Minibinder variants against the phosphocarrier protein HPr

The starting design was a 72-residue, three-helix minibinder that lay against HPr from Blautia mainly through its first and third helices. All structures and binding outcomes here were predicted; none was measured.

Target sequence: MEDMKICLKKPDDVKEFVRAARKCDFDVDLAYNSAVVDGKSILGVFALGLEKPLVVSCHGENREFRQSIQKFQL

Starting sequence: SRREARKFVSSMRTFMRRAPKNLPAKKAKKMMAVFKRHHDEVLALLKEGRAGEFDADATDDRVLDEFKAILQ

The two are predicted to dock like this:
Amino acid sequence: MEDMKICLKKPDDVKEFVRAARKCDFDVDLAYNSAVVDGKSILGVFALGLEKPLVVSCHGENREFRQSIQKFQL
Amino acid sequence: SRREARKFVSSMRTFMRRAPKNLPAKKAKKMMAVFKRHHDEVLALLKEGRAGEFDADATDDRVLDEFKAILQ
Repeated sequence: MEDMKICLKKPDDVKEFVRAARKCDFDVDLAYNSAVVDGKSILGVFALGLEKPLVVSCHGENREFRQSIQKFQL
Repeated sequence: SRREARKFVSSMRTFMRRAPKNLPAKKAKKMMAVFKRHHDEVLALLKEGRAGEFDADATDDRVLDEFKAILQ
């Protein structure tokens, strides 16, 4: 329902995203094309790659999370 | 913790199947070597019953630092 498109350009961006996602008590998924990974896994997020349009799927609501990742929004 | 160690090992398997395709093969190989080394270390802890020694945050920081060096 509240999908966002983001771009992570540097490894530190990945760390920031993952740390914010880990604070959520619900699942956070990242998708690129047909690949879907656990947004709480630094390895999973790196597997999608940097500098790509990623779709964030939250299975819940968290205003602080959305605010934390707003800087990565496309 | 043991749960965190198991998650780390499982995530590595996913990463190896989906190696980053937007990187030169040389850099992708280096990143895979970093992940494999950390995977083997954590797997050894699990096999030896020492999963309590696994620090997920510290491991993430080390992996990130090594990636930053490769991607420079």

Helix 1 rested on the target's Ala35, Leu43, Phe46 and Ala47, and helix 2 also reached Leu43. Helix 3 covered target Pro11, Ile42 and Phe46 and formed salt bridges with Asp12, Lys15, Arg19 and Arg22. This design was the first baseline. Every swap was made in the binder and carried forward only where stated.

Design 1 had glycine in place of Asp60, a helix 3 residue that formed a salt bridge with target Arg22 and leaned on Ile42. Computed against the baseline, the swap was negative for binding. No reliable bound arrangement emerged. Glycine probably gave up both contacts and may also have loosened the helix.

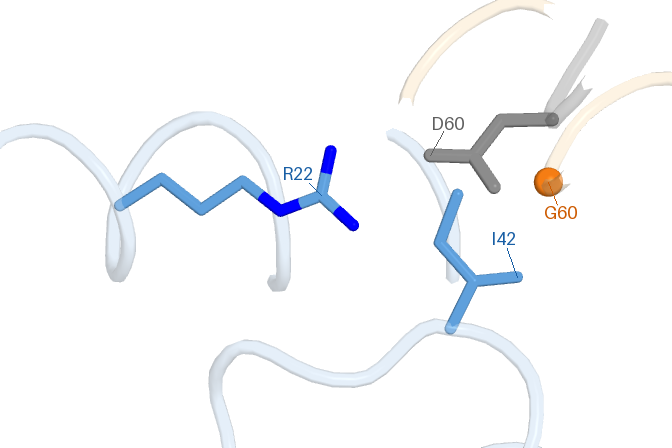
Glycine in place of Asp60 near target Arg22 and Ile42, with the old residue in gray, the new in orange and the target's in blue. Each close-up shows one of several predicted models, with close polar atoms joined by dashes; some don't hold up in repeat predictions, and the text doesn't count them.

Design 2 had glutamine in place of Asn22, which grazed target Leu50 from helix 1, and methionine in place of Asp60, the partner of target Arg22 and Ile42. Set against the baseline, its predicted binding was inferior. The binder could not be placed with confidence, and neither swap could be singled out.

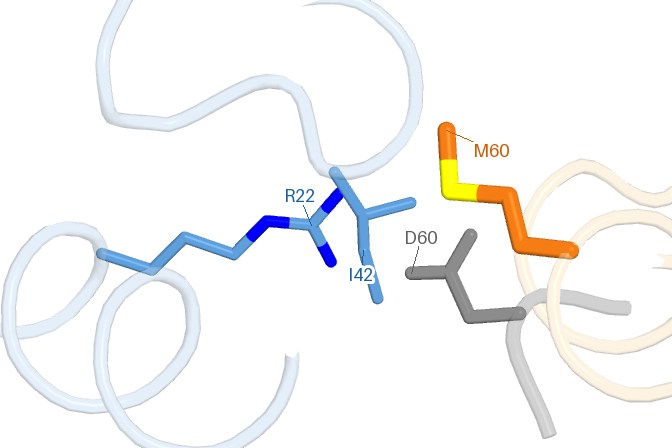
Methionine in place of Asp60, beside target Arg22 and Ile42.

Design 3 put methionine in place of both Phe15, which lay on target Phe46 and Ala47 from helix 1, and Asp61, which paired with target Lys15 and Arg19 from helix 3. The computed verdict was a loss. The binding position became uncertain, perhaps for want of the ring, the salt bridges or both.

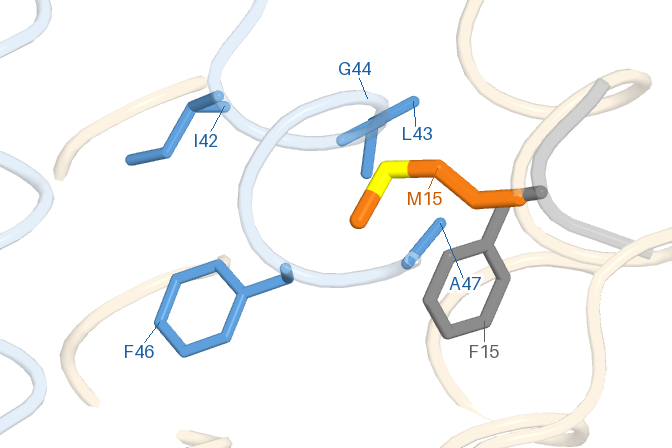
Methionine in place of Phe15, overlaid on the baseline pose near target Leu43, Phe46 and Ala47.

Design 4 had leucine in place of Phe8, which rested on target Leu43 from helix 1. The swap was predicted to be neutral for binding. Leucine kept the contact, suggesting that an aromatic ring was unnecessary there.

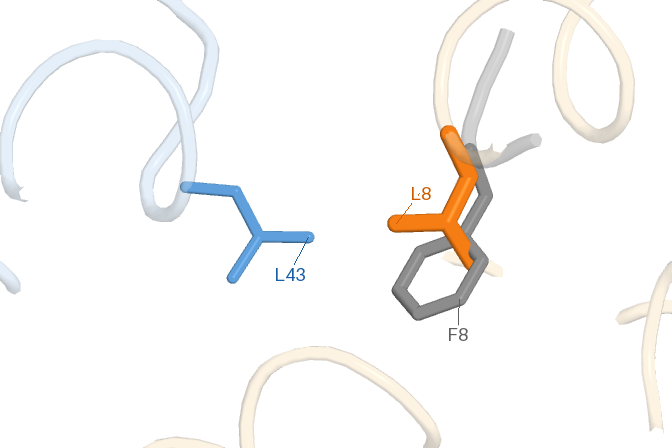
Leucine in place of Phe8, beside target Leu43.

Design 5 had tyrosine in place of Phe8, on target Leu43, and lysine in place of Asn22, at the edge of target Leu50. The computed outcome was flat. Tyrosine only brushed the target, while binder Met12 picked up Leu43. Lysine lay against target Lys52, where like charges may have offset the added contact.

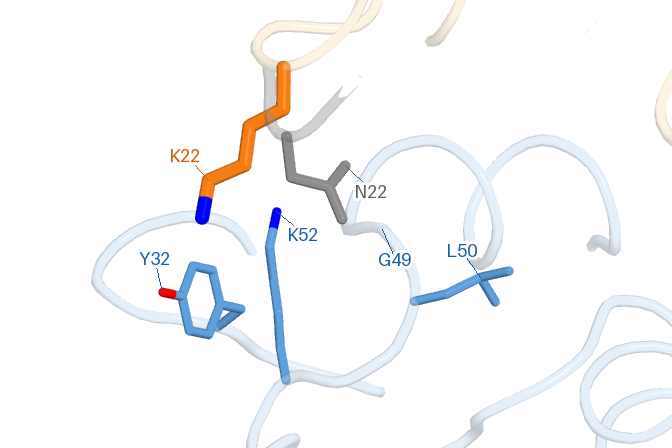
Lysine in place of Asn22, near target Tyr32, Leu50 and Lys52.

Design 6 changed helix 3, with proline in place of Asp57, which paired with target Arg22, and methionine in place of Phe67, which touched target Phe46. Its predicted binding was indistinguishable from the baseline's. Proline made no lasting contact, but methionine still reached Phe46. Binder Phe15 traded target Phe46 for Val37, and binder Met12 met target Leu43. The salt bridge was apparently dispensable or compensated.

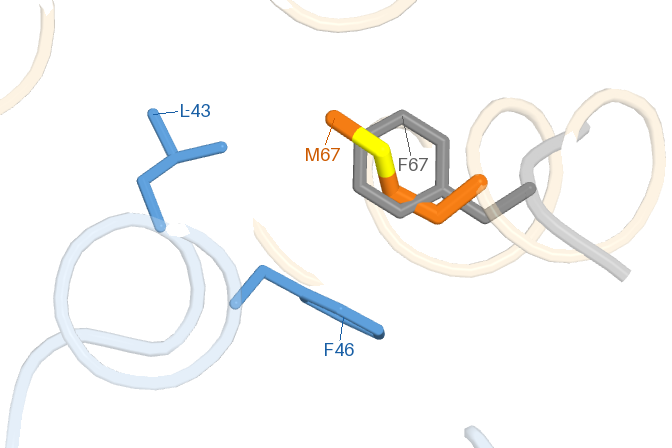
Methionine in place of Phe67, beside target Leu43 and Phe46.

Design 7 changed helix 1, with glutamate in place of Phe15, on target Phe46 and Ala47, and lysine in place of Arg18, on target Ala35. The modelled verdict was neutral. The binder shifted: glutamate hydrogen-bonded to target Ser41 and touched Leu43, but sat near the like-charged Asp38, which lysine grazed. Binder Phe8 left Leu43 and binder Asp57 lost its salt bridge. New packing by binder Met31, Phe67 and Leu71 may have made up the difference.

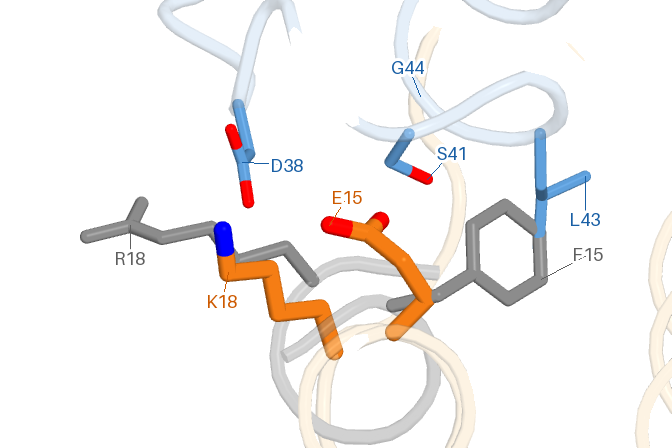
Glutamate in place of Phe15 and lysine in place of Arg18 near target Asp38, Ser41 and Leu43, with the old binder overlaid on the new pose.

Design 8 had glutamate in place of Asp57 and methionine in place of Asp60. Both aspartates had paired with target Arg22, and Asp60 also touched Ile42. Together the swaps were predicted to be detrimental to binding. No dependable pose resulted, possibly because both partners of Arg22 were disturbed at once.

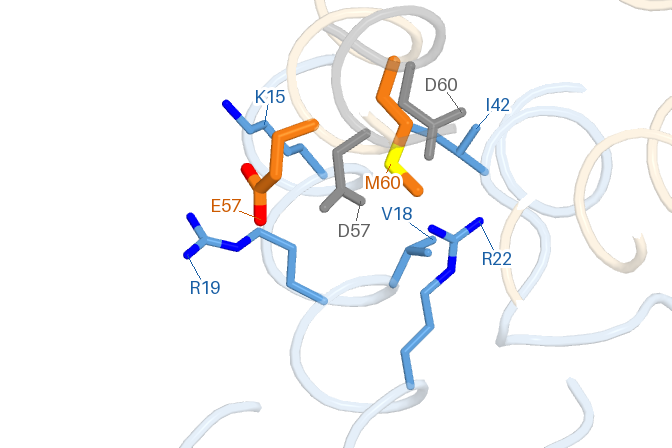
Glutamate in place of Asp57 and methionine in place of Asp60, near target Arg19, Arg22 and Ile42.

Design 9 had leucine in place of Arg18, which lay against target Ala35. The computed outcome was strongly positive for binding, and this became the baseline. Leucine touched both Ala35 and Ala47 of the target, while binder Asn22 settled on target Tyr32 and Leu48 and hydrogen-bonded to the Ala47 backbone. In this setting, a compact nonpolar side chain probably helped that end of helix 1 sit closer.

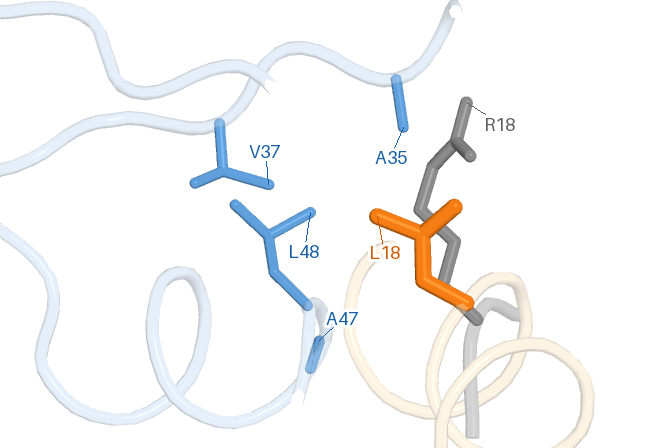
Leucine in place of Arg18, among target Ala35, Val37, Ala47 and Leu48.

Design 10 had phenylalanine in place of Leu18, on target Ala35 and Ala47, and glutamine in place of Lys68, which touched target Pro11 and paired with Asp12 from helix 3. Its predicted binding was inferior to the baseline's. Phenylalanine kept both alanines and added target Val37; glutamine kept Pro11 but reduced the salt bridge to a hydrogen bond. Either the ring's bulk or the lost charge could have been responsible.

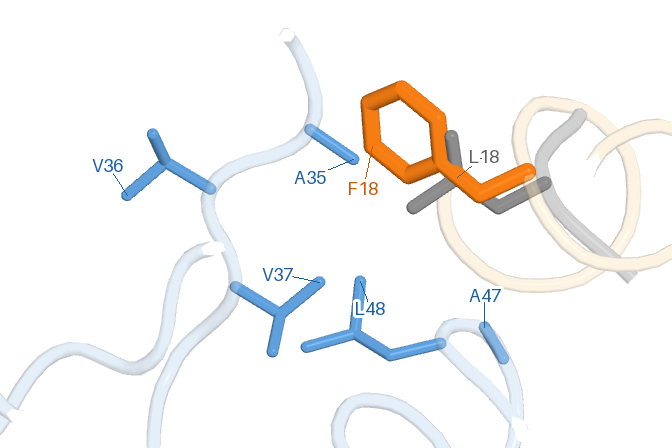
Phenylalanine in place of Leu18, near target Ala35, Val37 and Ala47.

Design 11 put alanine in place of both Met12, a helix 1 residue with no consistent target contact, and Phe35, which pressed on target Leu43 from helix 2. The computed verdict was a large gain, and both swaps joined Leu18 in the baseline. Each alanine only skimmed Leu43. Binder Ser11 gained a hydrogen bond to target Ser41, while binder Leu23 eased off target Gly49. Less bulk may have let the helices fit better around Leu43, though neither swap was tested alone.

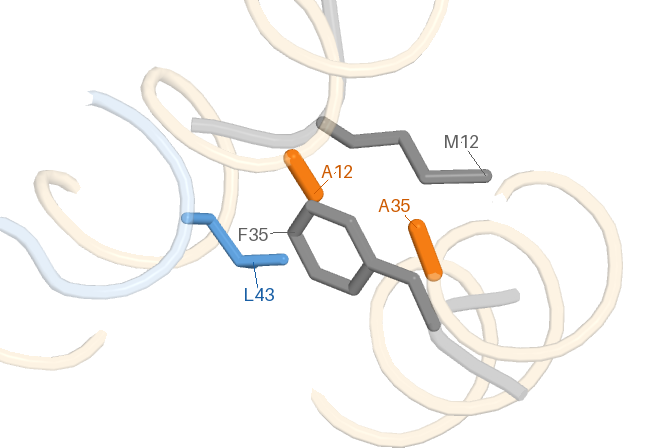
Alanine in place of both Met12 and Phe35, around target Leu43.

Design 12 had arginine in place of Leu18, on target Ala35 and Ala47, and phenylalanine in place of Leu23, a loop residue grazing target Phe46 and Gly49. The pair was predicted to be neutral for binding. Arginine touched Ala47 and hydrogen-bonded to its backbone, phenylalanine stayed peripheral, and binder Arg3 paired with target Asp27. These polar contacts may have compensated, but did not fully explain why leucine's earlier advantage disappeared.

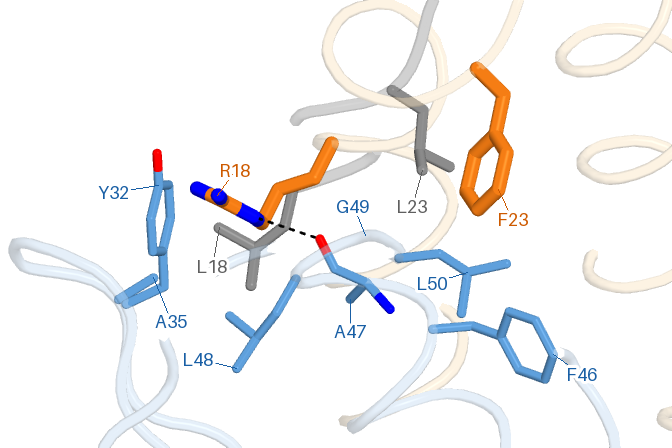
Arginine in place of Leu18 and phenylalanine in place of Leu23, near target Ala35, Phe46, Ala47 and Gly49.

Design 13 had methionine in place of Leu18, which spanned target Ala35 and Ala47. Computed against the baseline, it was negative for binding. Methionine held only Ala47, although helix 3 gained contacts with target Arg19 and Ile42. The flexible, unbranched chain may have fitted the patch less snugly, without offering arginine's hydrogen bond.

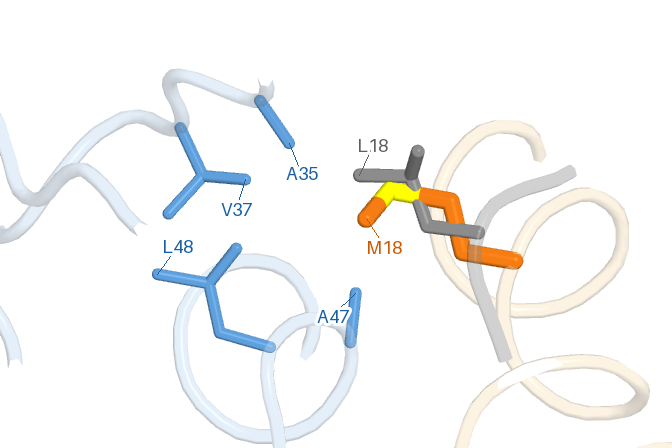
Methionine in place of Leu18, near target Ala35 and Ala47.

Design 14 had isoleucine in place of Leu18, on the same two target alanines, and leucine in place of Asp57, by then only brushing target Arg22. Its modelled binding matched the baseline's. Isoleucine kept both alanines and seemed a fair substitute. Leu57 found no steady partner, and binder Asp61 lost its salt bridge to target Lys15.

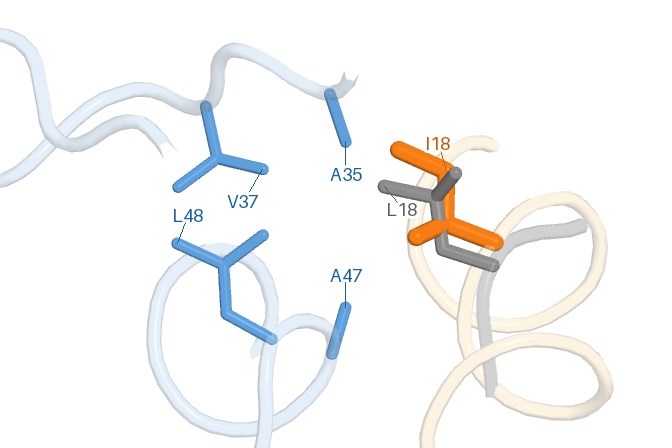
Isoleucine in place of Leu18, near target Ala35 and Ala47.

Design 15 had only phenylalanine in place of Leu23, which lightly touched target Phe46 and Gly49. The predicted verdict was neutral. The ring sat more firmly on both, but binder Leu18 left target Ala35 and binder Asn22 lost a backbone hydrogen bond to target Lys52. The gains and losses probably cancelled.

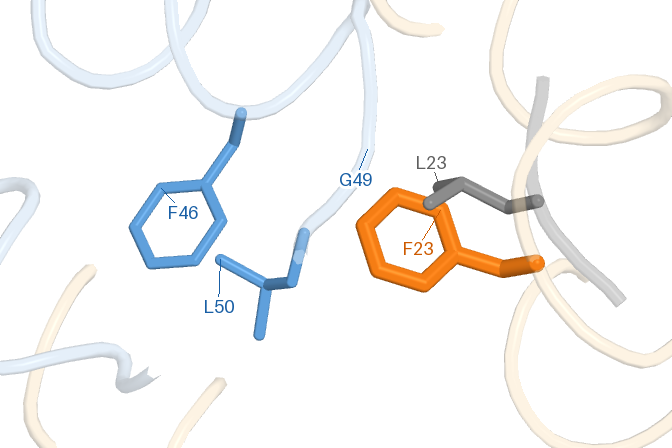
Phenylalanine in place of Leu23, beside target Phe46, Gly49 and Leu50.

Design 16 had alanine in place of Phe15, which covered target Leu43, Phe46 and Ala47, and leucine in place of Asp60, the partner of target Arg22 and Ile42. The pair was predicted to be severely detrimental to binding. Alanine retained only Leu43, while leucine spread over target Lys15, Val18, Arg19 and Ile42. Removing the ring from the hydrophobic centre was a likely cause, though the swaps were not separated.

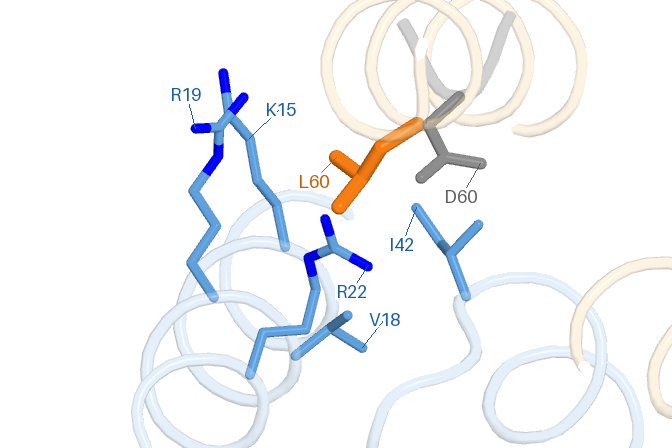
Leucine in place of Asp60, among target Lys15, Val18, Arg19, Arg22 and Ile42.

Design 17 had isoleucine in place of Asp60, again at target Arg22 and Ile42, and histidine in place of Leu64, which touched target Pro11, Lys15 and Phe46 from helix 3. Its predicted binding was superior to the baseline's, and both swaps were kept. Isoleucine lay on target Arg19, Arg22 and Ile42, while binder Glu4 formed a salt bridge with Arg22. Histidine left Phe46, kept Pro11 and Lys15, and hydrogen-bonded to target Asp12. The benefit could have come from that bond, from added packing with Arg22 still paired, or from both.

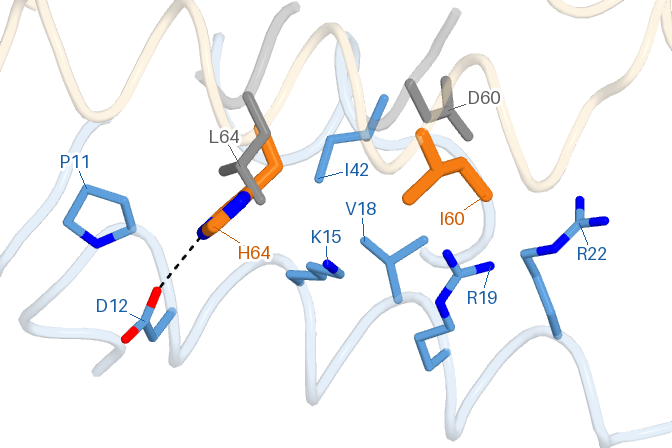
Isoleucine in place of Asp60 and histidine in place of Leu64, near target Pro11, Asp12, Arg19, Arg22 and Ile42.

Design 17 was the best overall, with a confidently modelled interface and far better predicted binding than the start. It carried Ala12, Leu18, Ala35, Ile60 and His64.

Final sequence: SRREARKFVSSARTFMRLAPKNLPAKKAKKMMAVAKRHHDEVLALLKEGRAGEFDADATIDRVHDEFKAILQ

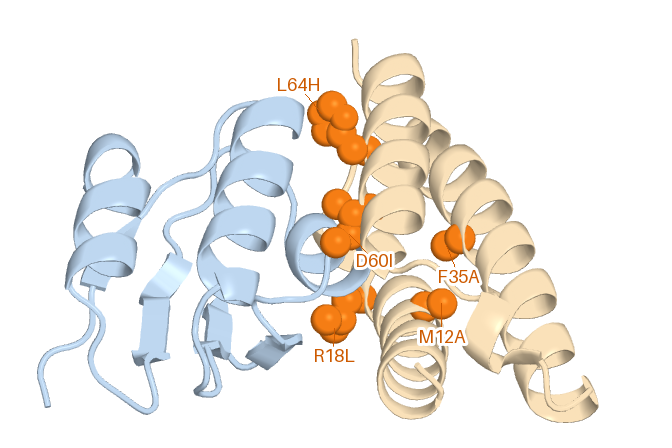
The final complex, with the target pale blue, the binder pale orange and side chains that differ from the start as orange spheres.

The predictions favored hydrophobic cover over the target's Ile42, Leu43, Phe46 and Ala47, supplied by binder Phe8, Phe15, Val63, Phe67 and Leu71, with small residues at binder positions 12 and 35 taken together. Position 8 also accepted leucine. Position 18 suited a branched aliphatic side chain reaching target Ala35 and Ala47, although arginine matched it in one combination.

Around that centre, they favored complementary polar groups: binder Glu4, Asp57 and Asp61 facing the target's basic patch of Lys15, Arg19 and Arg22; binder His64 and Lys68 at target Asp12; and hydrogen bonds from binder Ser11 and Asn22 to target Ser41 and the Ala47 backbone. Binder position 60 did best as isoleucine alongside His64. The swaps disfavored on their own were glycine at 60 and methionine at 18. Paired swaps also cautioned against alanine or methionine at 15, phenylalanine at 18, methionine or leucine at 60, and removing the charge at 61 or 68.